Biochemist: An arginine juts from a helix in this site, amid hydrophobic and acidic neighbours. The target is the Arf-GAP domain of Xenopus laevis Arf-GAP with GTPase, ANK repeat and PH domain-containing protein 1.

Target sequence: ALALQSIRNLPGNSHCVDCDAQSPDWASLNLGALMCIECSGIHRNLGTHLSRVRSLDLDDWPPELIKVMSAIGNELANSVWEGSSQGHVKPCSESPREEKERWIRAKYEQRLFLSPLPCRD

Starting antibody Fv: VH: EVQLVESGAEVKKPGSSVKVSCKASGDTSSSLVISWVRQAPGQGLEWMGGIKISSGTTNYAQKFQGRVTITADESTSTAYMELSSLRSEDTAVYYCARLVSGDYDSDDNPAYLDVWGQGTTVTVSS VL: QSALTQPASVSGSLGQSVTISCTGSSSDVGRFGYVSWYQQHPGKAPNLMIYDNNRPSGVSNRFSGSKSGNTASLTISGLQAEDEADYYCSSLASKFRVVFGGGTKLTVL

In silico complex, binder last:
């Protein structure tokens, strides 16, 4: 209970990683991010290789999964995954599902919005 | 294998309360969520509310807010639904059902009501 | 608040296929990610038939689910007399809230 609340309190986790809906209750273990129920349904359609979805409310949370979620959070995840919108408009909570799906697939399947990798010298 | 067994049928007078129990048996997880769904004669299914047994966290349909109280006893894996200020339109079959999110090792992990109780008939008459 | 719309009744002949639709309003678009289907025979509790596009163990492969846009569909092929029942679609909303459609009575001719 307290450990799950600490996940909800991470920077960025008060809003869905993909549409900014308040109080997201679904997690992507692959991404270390929280999302609203509608976006979680879209993530399930991506496949577990891209996004493995778990409910904060419906599912068991062993300590190792809590550690994964505690290490990332939406702010850090989006510093990588939303480096540039590439002219696309990020959906909001009221956006039609089709707009959210187009954004989510572009973001995670096509990796269109990734931050450039730093050059090593 | 999970089974849900509800308490027996009830006949109630208007203005009184009814409390229906739902005991989960078998291999239940710590994330057991029980939903309460009613069905008036000849009518469809109507969600009333639900509870996560382990935390006691509840949520209620707006229609029933203020009249329904859902509680749980984690030690017996039992949920309870109490409906107060009964009226004749509350005559219905009251079901409990387990809400699950599916299998995490699968690409198809949607939430659904996989196990249902047998239903408790509540009759409200004068 | 939000409702799922199903036709009140559908019919089909033995051995044929029938499709039952379940359409969310525009206010339900964001919650329409978790659709399930339940079969209910008279006097019995509902029984899970489809969750999203999947069948639980023990459900005949004659039952299939699909969705497109705001509409989910249950298709029953090779209709049999025992398929005559009421069918409900359902969607999960946040905080384990469940929304049901109004139900569809299937008549097998």
């Amino acid at each position: 209970a307290l450990a799950l609340q600490s996940i909800r309190n991470l920077p960025g986790n008060s809003h869905c990683v993909d549409c900014d809906a308040q109080s997201p209750d679904w997690a992507s273990l692959n991404l270390g991010a929280l999302m609203c129920i509608e976006c979680s349904g879209i993530h399930r359609n991506l496949g577990t290789h891209l996004s493995r979805v778990r409910s904060l409310d419906l599912d068991d949370w062993p300590p190792e999964l809590i550690k994964v979620m505690s290490a990332i959070g939406n702010e850090l995840a989006n510093s990588v995954w939303e480096g540039s919108s590439q002219g696309h408009v990020k959906p909001c909570s009221e956006s039609p599902r089709e707009e959210k799906e187009r954004w989510i697939r572009a973001k995670y399947e096509q990796r269109l919005f990734l931050s450039p990798l730093p050059c090593r010298d | 294998e999970v089974q849900l067994v509800e308490s027996g049928a009830e006949v109630k007078k208007p203005g009184s309360s009814v409390k229906v129990s739902c005991k989960a048996s078998g291999d239940t997880s710590s994330s057991l969520v029980i939903s309460w769904v009613r069905q008036a004669p000849g009518q469809g299914l109507e969600w009333m509310g639900g509870i996560k047994i382990s935390s006691g966290t509840t949520n209620y349909a707006q229609k029933f807010q203020g009249r329904v109280t859902i509680t749980a006893d984690e030690s017996t894996s039992t949920a309870y639904m109490e409906l107060s200020s009964l009226r004749s339109e509350d005559t219905a079959v009251y079901y409990c059902a387990r809400l699950v999110s599916g299998d995490y090792d699968s690409d198809d992990n949607p939430a659904y009501l996989d196990v249902w109780g047998q239903g408790t008939t509540v009759t409200v008459s004068s | 608040q939000s409702a799922l719309t199903q036709p009140a009744s559908v019919s089909g002949s033995l051995g044929q296929s029938v499709t039952i639709s379940c359409t969310g309003s525009s206010s339900d678009v964001g919650r329409f990610g978790y659709v399930s289907w339940y079969q209910q025979h008279p006097g019995k509790a509902p029984n899970l038939m489809i969750y999203d596009n999947n069948r639980p163990s023990g459900v005949s492969n004659r039952f299939s689910g699909s969705k497109s846009g705001n509409t989910a569909s249950l298709t029953i092929s090779g209709l049999q007399a025992e398929d005559e029942a009421d069918y409900y679609c359902s969607s999960l909303a946040s905080k384990f809230r469940v929304v049901f459609g109004g139900g569809t009575k299937l008549t097998v001719l």

How do they meet?

Structural biologist: Every structure and binding outcome here is computed, not measured. Numbering is sequential along each chain, and antibody residues carry a VH or VL label. That arginine is target Arg44, and VL Tyr34 lies against it and target Trp26 and Ile37. The VH loops cover the target loop from Asp57 to Asp60.

Biochemist: Do VH Leu99Trp, VH Tyr104Val and VL Ser94His make the antibody stickier?

Structural biologist: No, it is predicted to be less sticky, so the starting design stays. In CDR-H3, VH Leu99 originally rests on target Leu58 and VH Tyr104 hydrogen-bonds to target Asp59, while VL Ser94 has no stable contact. The mutant cannot be placed reliably on the target, so its contacts offer no explanation.

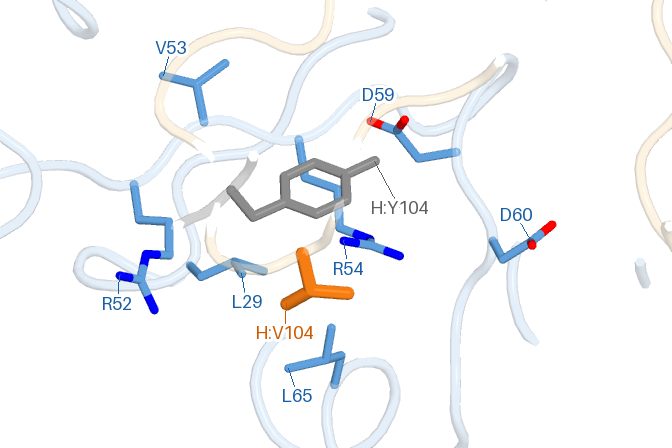
VH Tyr104Val near target Arg54 and Asp59, with the old side chain gray, the new one orange and target residues blue. Dashes in these pictures mark polar contacts in a single prediction; the text follows the consensus of the predictions, so the two can differ.

Biochemist: Do VH Tyr104Asp, VH Asp108Asn and VL Gly33Asp sacrifice binding strength?

Structural biologist: No, predicted strength improves, and this becomes the running best. VH Asp104 gives up the tyrosine's contacts, but two idle positions engage. VH Asn108 nestles against target Arg44, Thr48 and Val53, hydrogen-bonding to the backbone of Ser51 and Val53. In CDR-L1, VL Asp33 forms a salt bridge with target Arg97, and its backbone bonds to Arg44. VL Arg31 also pairs with target Glu38. Backbone recognition and matched charges may both help.

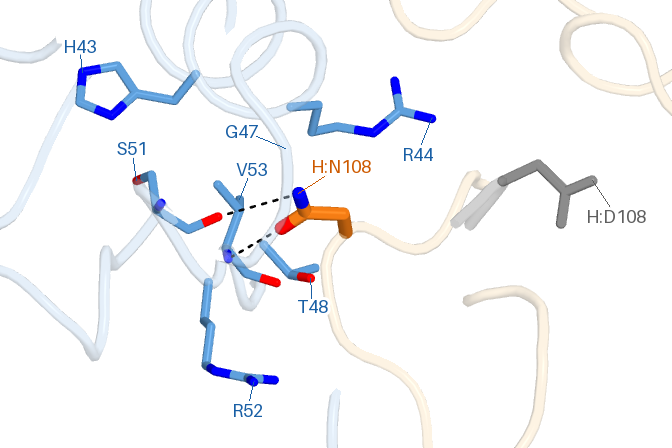
VH Asp108Asn near target Arg44, Ser51 and Val53, with the old binder laid onto the new pose.

Biochemist: Is the mutant with VH Ser101Lys and VL Ala93Trp better, worse or tied?

Structural biologist: A predicted tie, so neither is kept. VH Lys101 trades serine's hydrogen bond with target Asp59 for a salt bridge and reaches Trp26, but VH Asn109 loses its own bond to that aspartate, perhaps cancelling the gain. VL position 93 only grazes target Ile37 either way.

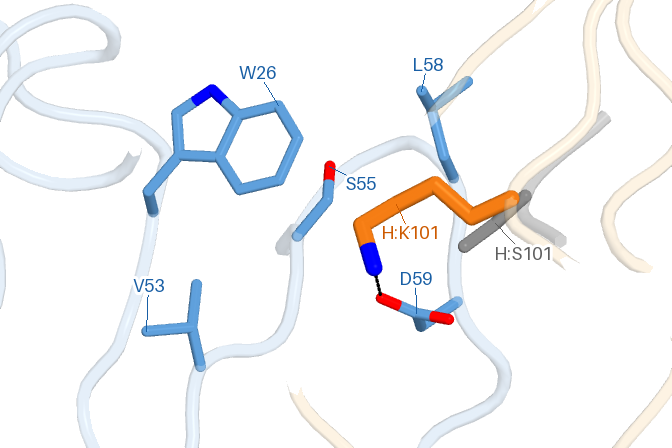
VH Ser101Lys beside target Trp26, Leu58 and Asp59.

Biochemist: Does the antibody get stickier with VH Ser30His and VL Asp33His?

Structural biologist: No, it is modelled as about equally sticky, and the running best stands. VH His30 gains a backbone hydrogen bond to target Asp60. VL His33 abandons target Arg97 and Arg44 to lean on Ile37 and Glu38, so the salt bridge appears replaceable in this combination.

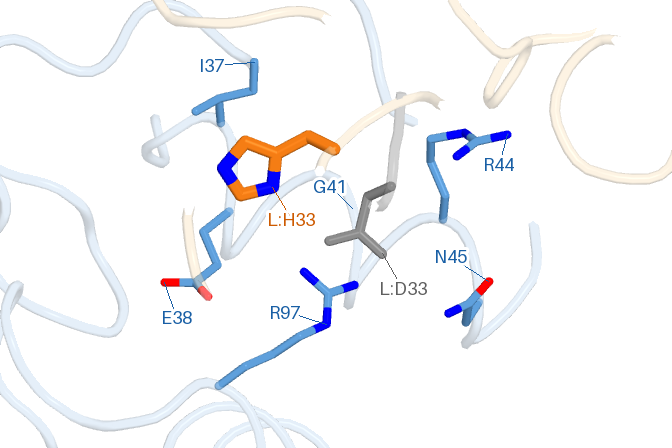
VL Asp33His with target Ile37, Glu38, Arg44 and Arg97.

Biochemist: Do VH Ile53Val and VH Pro110Ala cost any strength?

Structural biologist: No, computed strength improves, and both carry forward. The contacts don't explain it: VH position 53, in CDR-H2, has no lasting contact, and VH position 110 merely brushes target Arg44 before and after. Removing proline's backbone constraint might let CDR-H3 settle, but that is conjecture.

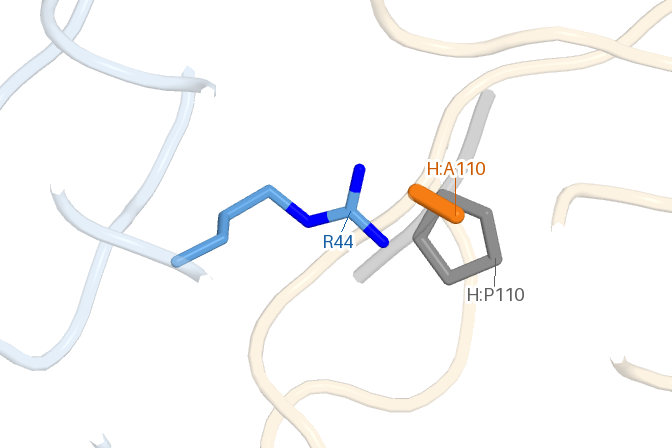
VH Pro110Ala next to target Arg44.

Biochemist: How would you tag VH Ser31Arg, VH Ala110Phe and VL Gly30Ser: better, worse or tie?

Structural biologist: Worse, by prediction, so all are dropped. VH Arg31 replaces serine's hydrogen bond to target Asp60 with a salt bridge, VH Phe110 presses on target Arg44, and VL Ser30 newly bonds to target Glu38. However, VH Ser30 and VH Lys52 lose hydrogen bonds to the acidic loop. The added bulk may disturb the surrounding fit.

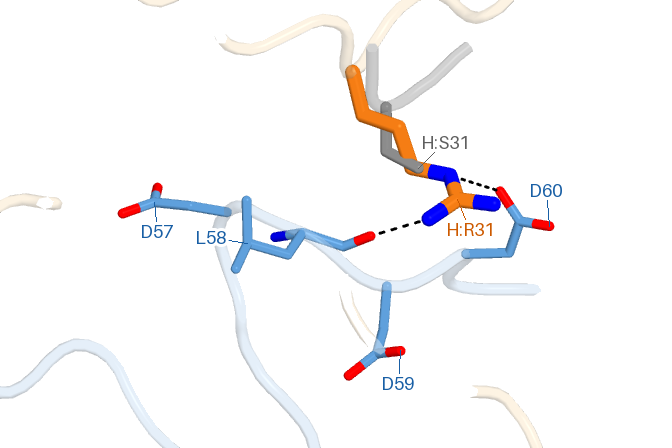
VH Ser31Arg by target Leu58, Asp59 and Asp60.

Biochemist: Do VH Val100Thr and VL Phe32Leu make it stickier?

Structural biologist: Yes, it is predicted to be stickier, and both join the running best. VH position 100 still only skims target Leu58, and VL position 32 has no steady contact either way. Neighbouring VL Asp33 picks up a backbone bond to target Arg44, so the benefit may come indirectly, through loop shape.

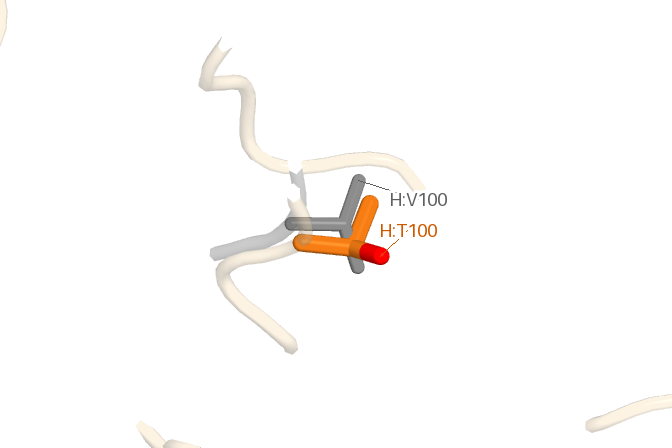
VH Val100Thr, with no target residue close enough to draw.

Biochemist: Is strength sacrificed by VL Arg31His, VL Asp33Tyr and VL Lys95Tyr?

Structural biologist: Yes, predicted strength falls sharply, and none is kept. The old side chains form salt bridges with target Glu38, Arg97 and Asp25, respectively. VL His31 now scarcely reaches its partner, VL Tyr33 lies on target Ile37 and Glu38, and VL Tyr95 hydrogen-bonds to target Ser23 and Asp25. Losing these charge pairs together probably outweighs the replacements.

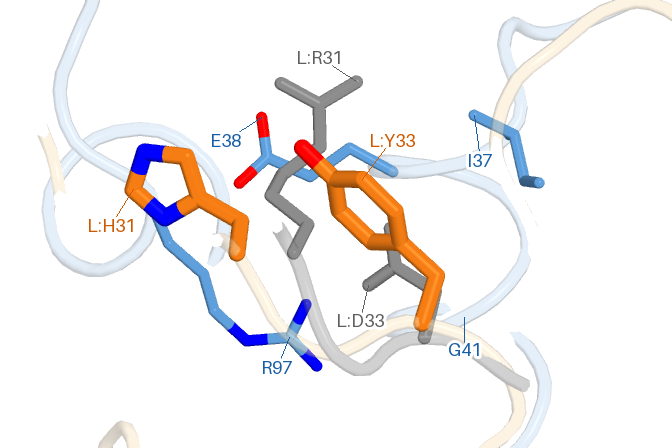
VL Asp33Tyr and VL Arg31His near target Ile37, Glu38 and Arg97.

Biochemist: Better, worse or tie for VH Ser31Val with VL Asp52Trp?

Structural biologist: A computed tie, leaving the running best unchanged. VH Val31 loses serine's hydrogen bonds to target Asp59 and Asp60, though VH Leu32 moves against both. In CDR-L2, VL Trp52 exchanges a salt bridge with target Arg44 for packing against it. New packing may offset the lost polar contacts.

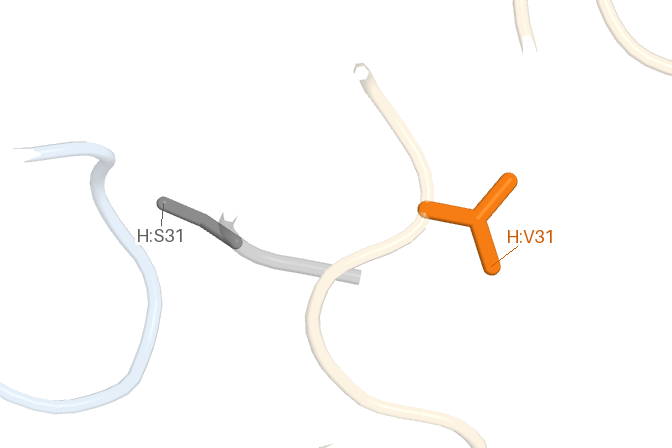
VH Ser31Val, with the old binder laid onto the new pose and no target residue close enough to draw.

Biochemist: Is a mutant with VH Ser30His and VH Asn108Arg any stickier?

Structural biologist: No, expected binding is about the same, so neither stays. VH His30 bonds to target Asp60 as serine does. VH Arg108 leaves asparagine's niche at target Arg44, Thr48 and Val53 and approaches the similarly charged Arg54. That looks unfavorable, and the contacts don't account for the tie.

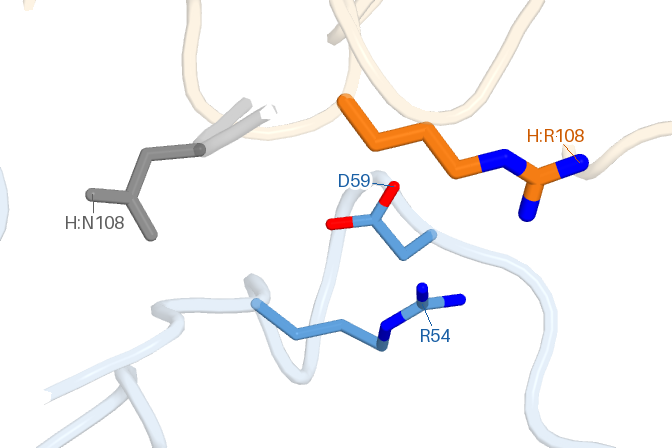
VH Asn108Arg near target Arg54 and Asp59, with the old binder laid onto the new pose.

Biochemist: Do VL Arg31Pro and VL Lys95Tyr give up strength?

Structural biologist: Yes, slightly, in the prediction, and both are discarded. The salt bridges to target Glu38 and Asp25 disappear. VL Pro31 has no stable contact, but VL Tyr95, in CDR-L3, lies along target Ser23 and Asp25 and bonds to the backbone of Gln22 and Ser23, possibly softening the loss.

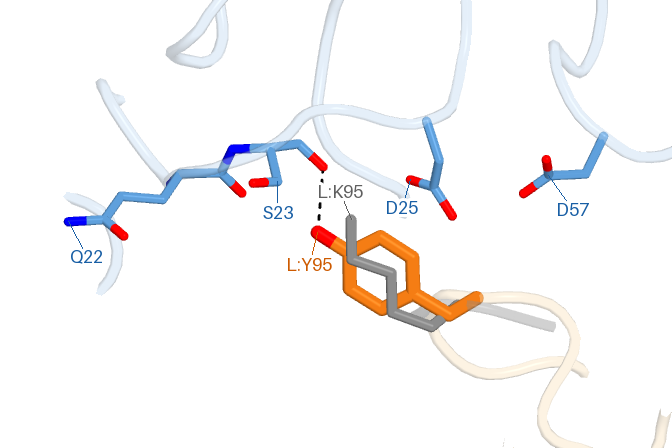
VL Lys95Tyr beside target Gln22, Ser23 and Asp25.

Biochemist: Which tag fits VH Lys52Leu with VL Phe96Asn: better, worse or tie?

Structural biologist: Tie, as modelled, so the running best holds. VH Leu52 still touches target Asp57 but cannot make lysine's hydrogen bonds to the backbone there. VL Asn96 does the reverse, replacing phenylalanine's packing with a hydrogen bond to that aspartate. The exchanges may balance.

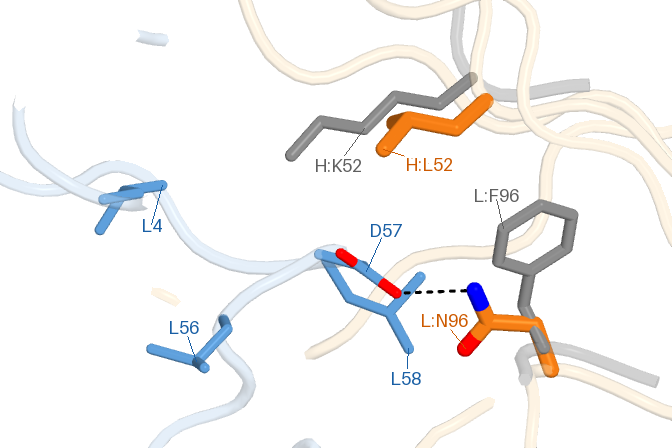
VH Lys52Leu and VL Phe96Asn around target Leu56, Asp57 and Leu58.

Biochemist: Would VH Ser31Asn, VH Asp107Trp and VL Tyr34Trp make it stickier?

Structural biologist: No, it is predicted to be far less sticky, and none carries forward. VH Asn31 retains only part of serine's hydrogen-bond network. VH Trp107 spreads over target Leu29 and Arg52 through Arg54, where aspartate makes little contact. VL Trp34 keeps tyrosine's packing but loses its bond to target Ser40. Extra surface seems a poor substitute for precise polar contacts here, though no single mutation can be blamed.

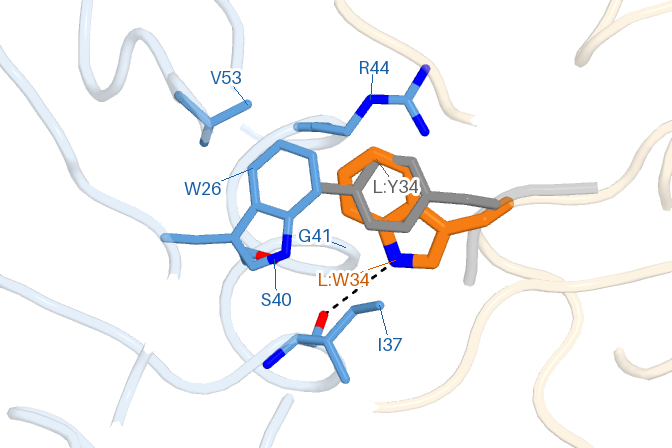
VL Tyr34Trp among target Trp26, Ile37, Ser40 and Arg44.

Biochemist: Do VH Thr100Val, VH Ser101Thr and VL Asp33Gly sacrifice strength?

Structural biologist: Yes, computed strength drops steeply, so the running best remains. VH Val100 stays marginal, and VH Thr101 keeps serine's contacts while adding target Trp26. VL Gly33 retains the backbone bond to target Arg44 but loses the bridge to Arg97, a plausible contributor.

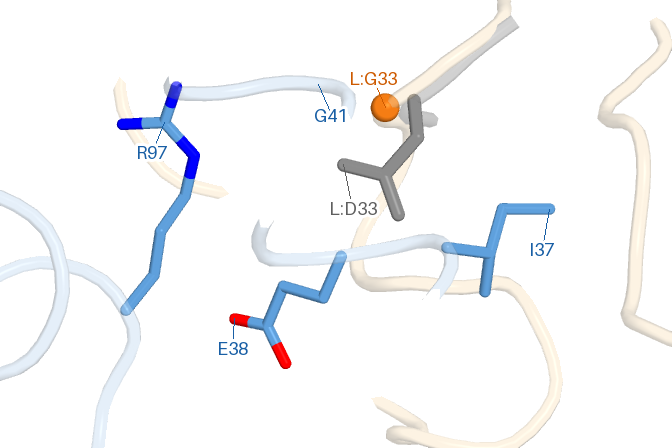
VL Asp33Gly with target Ile37, Glu38, Gly41 and Arg97.

Biochemist: And VH Ala110Asp with VL Asp33Gly: better, worse or tie?

Structural biologist: Far worse in the prediction, and neither is adopted. VH Asp110 turns a glancing contact with target Arg44 into a salt bridge, while VL Gly33 lets go of both target Arg44 and Arg97. The new charge pair apparently fails to compensate.

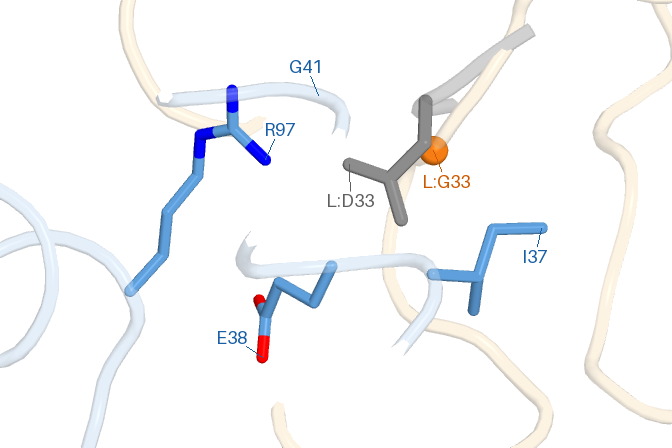
VL Asp33Gly shown with target Glu38, Gly41 and Arg97.

Biochemist: Does pairing VH Ser101Glu with VL Asp33Gly make it stickier?

Structural biologist: No, it is modelled as much less sticky and is set aside. VH Glu101 reaches further than serine, to target Arg54 and Ser55, but brings negative charge beside Asp59. VL Gly33 again loses both target arginines, and the VH CDR-H1 serines lose bonds to target Asp60. Repulsion may compound those losses.

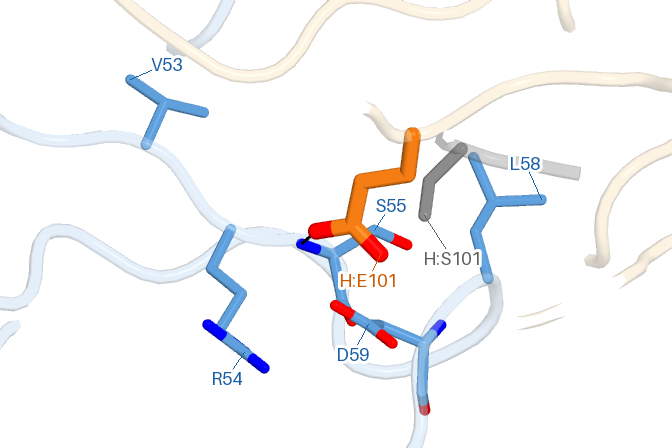
VH Ser101Glu near target Arg54, Ser55, Leu58 and Asp59.

Biochemist: Which design is best overall?

Structural biologist: The one with VH Ile53Val, Val100Thr, Tyr104Asp, Asp108Asn and Pro110Ala, plus VL Phe32Leu and Gly33Asp. Its predicted binding is far better than the start's, with a confidently modelled interface.

Final sequence: VH: EVQLVESGAEVKKPGSSVKVSCKASGDTSSSLVISWVRQAPGQGLEWMGGIKVSSGTTNYAQKFQGRVTITADESTSTAYMELSSLRSEDTAVYYCARLTSGDDDSDNNAAYLDVWGQGTTVTVSS VL: QSALTQPASVSGSLGQSVTISCTGSSSDVGRLDYVSWYQQHPGKAPNLMIYDNNRPSGVSNRFSGSKSGNTASLTISGLQAEDEADYYCSSLASKFRVVFGGGTKLTVL

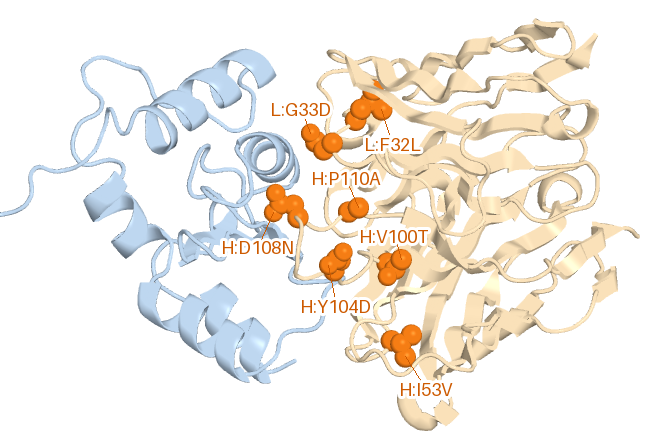
The whole final complex, with the target pale blue, the binder pale orange and side chains that differ from the start as orange spheres.

Biochemist: So what does this target want from a binder?

Structural biologist: The predictions favor complementary charges: VL Arg31 for target Glu38, VL Lys95 for target Asp25 and VL Asp33 for target Arg97. Every mutant returning VL position 33 to glycine fares far worse, although that change is never isolated and a histidine mutant ties. VL Tyr34 supplies a ring against target Trp26, Ile37 and Arg44, and a hydrogen bond to Ser40.

On VH, they favor small polar side chains at positions 29 to 31 and 101 facing target Asp59 and Asp60, with hydrophobic VH Val33 and VH Leu99 against target Leu58. VH Asn108 bonds to target backbone, though mutants replacing it or VH Ser31 can tie. Modest changes at the fringe of the interface can also help.

They disfavor stripping the VL salt bridges together and, more tentatively, adding acid at VH position 101 or several bulky residues at once. New contacts alone do not promise stronger predicted binding.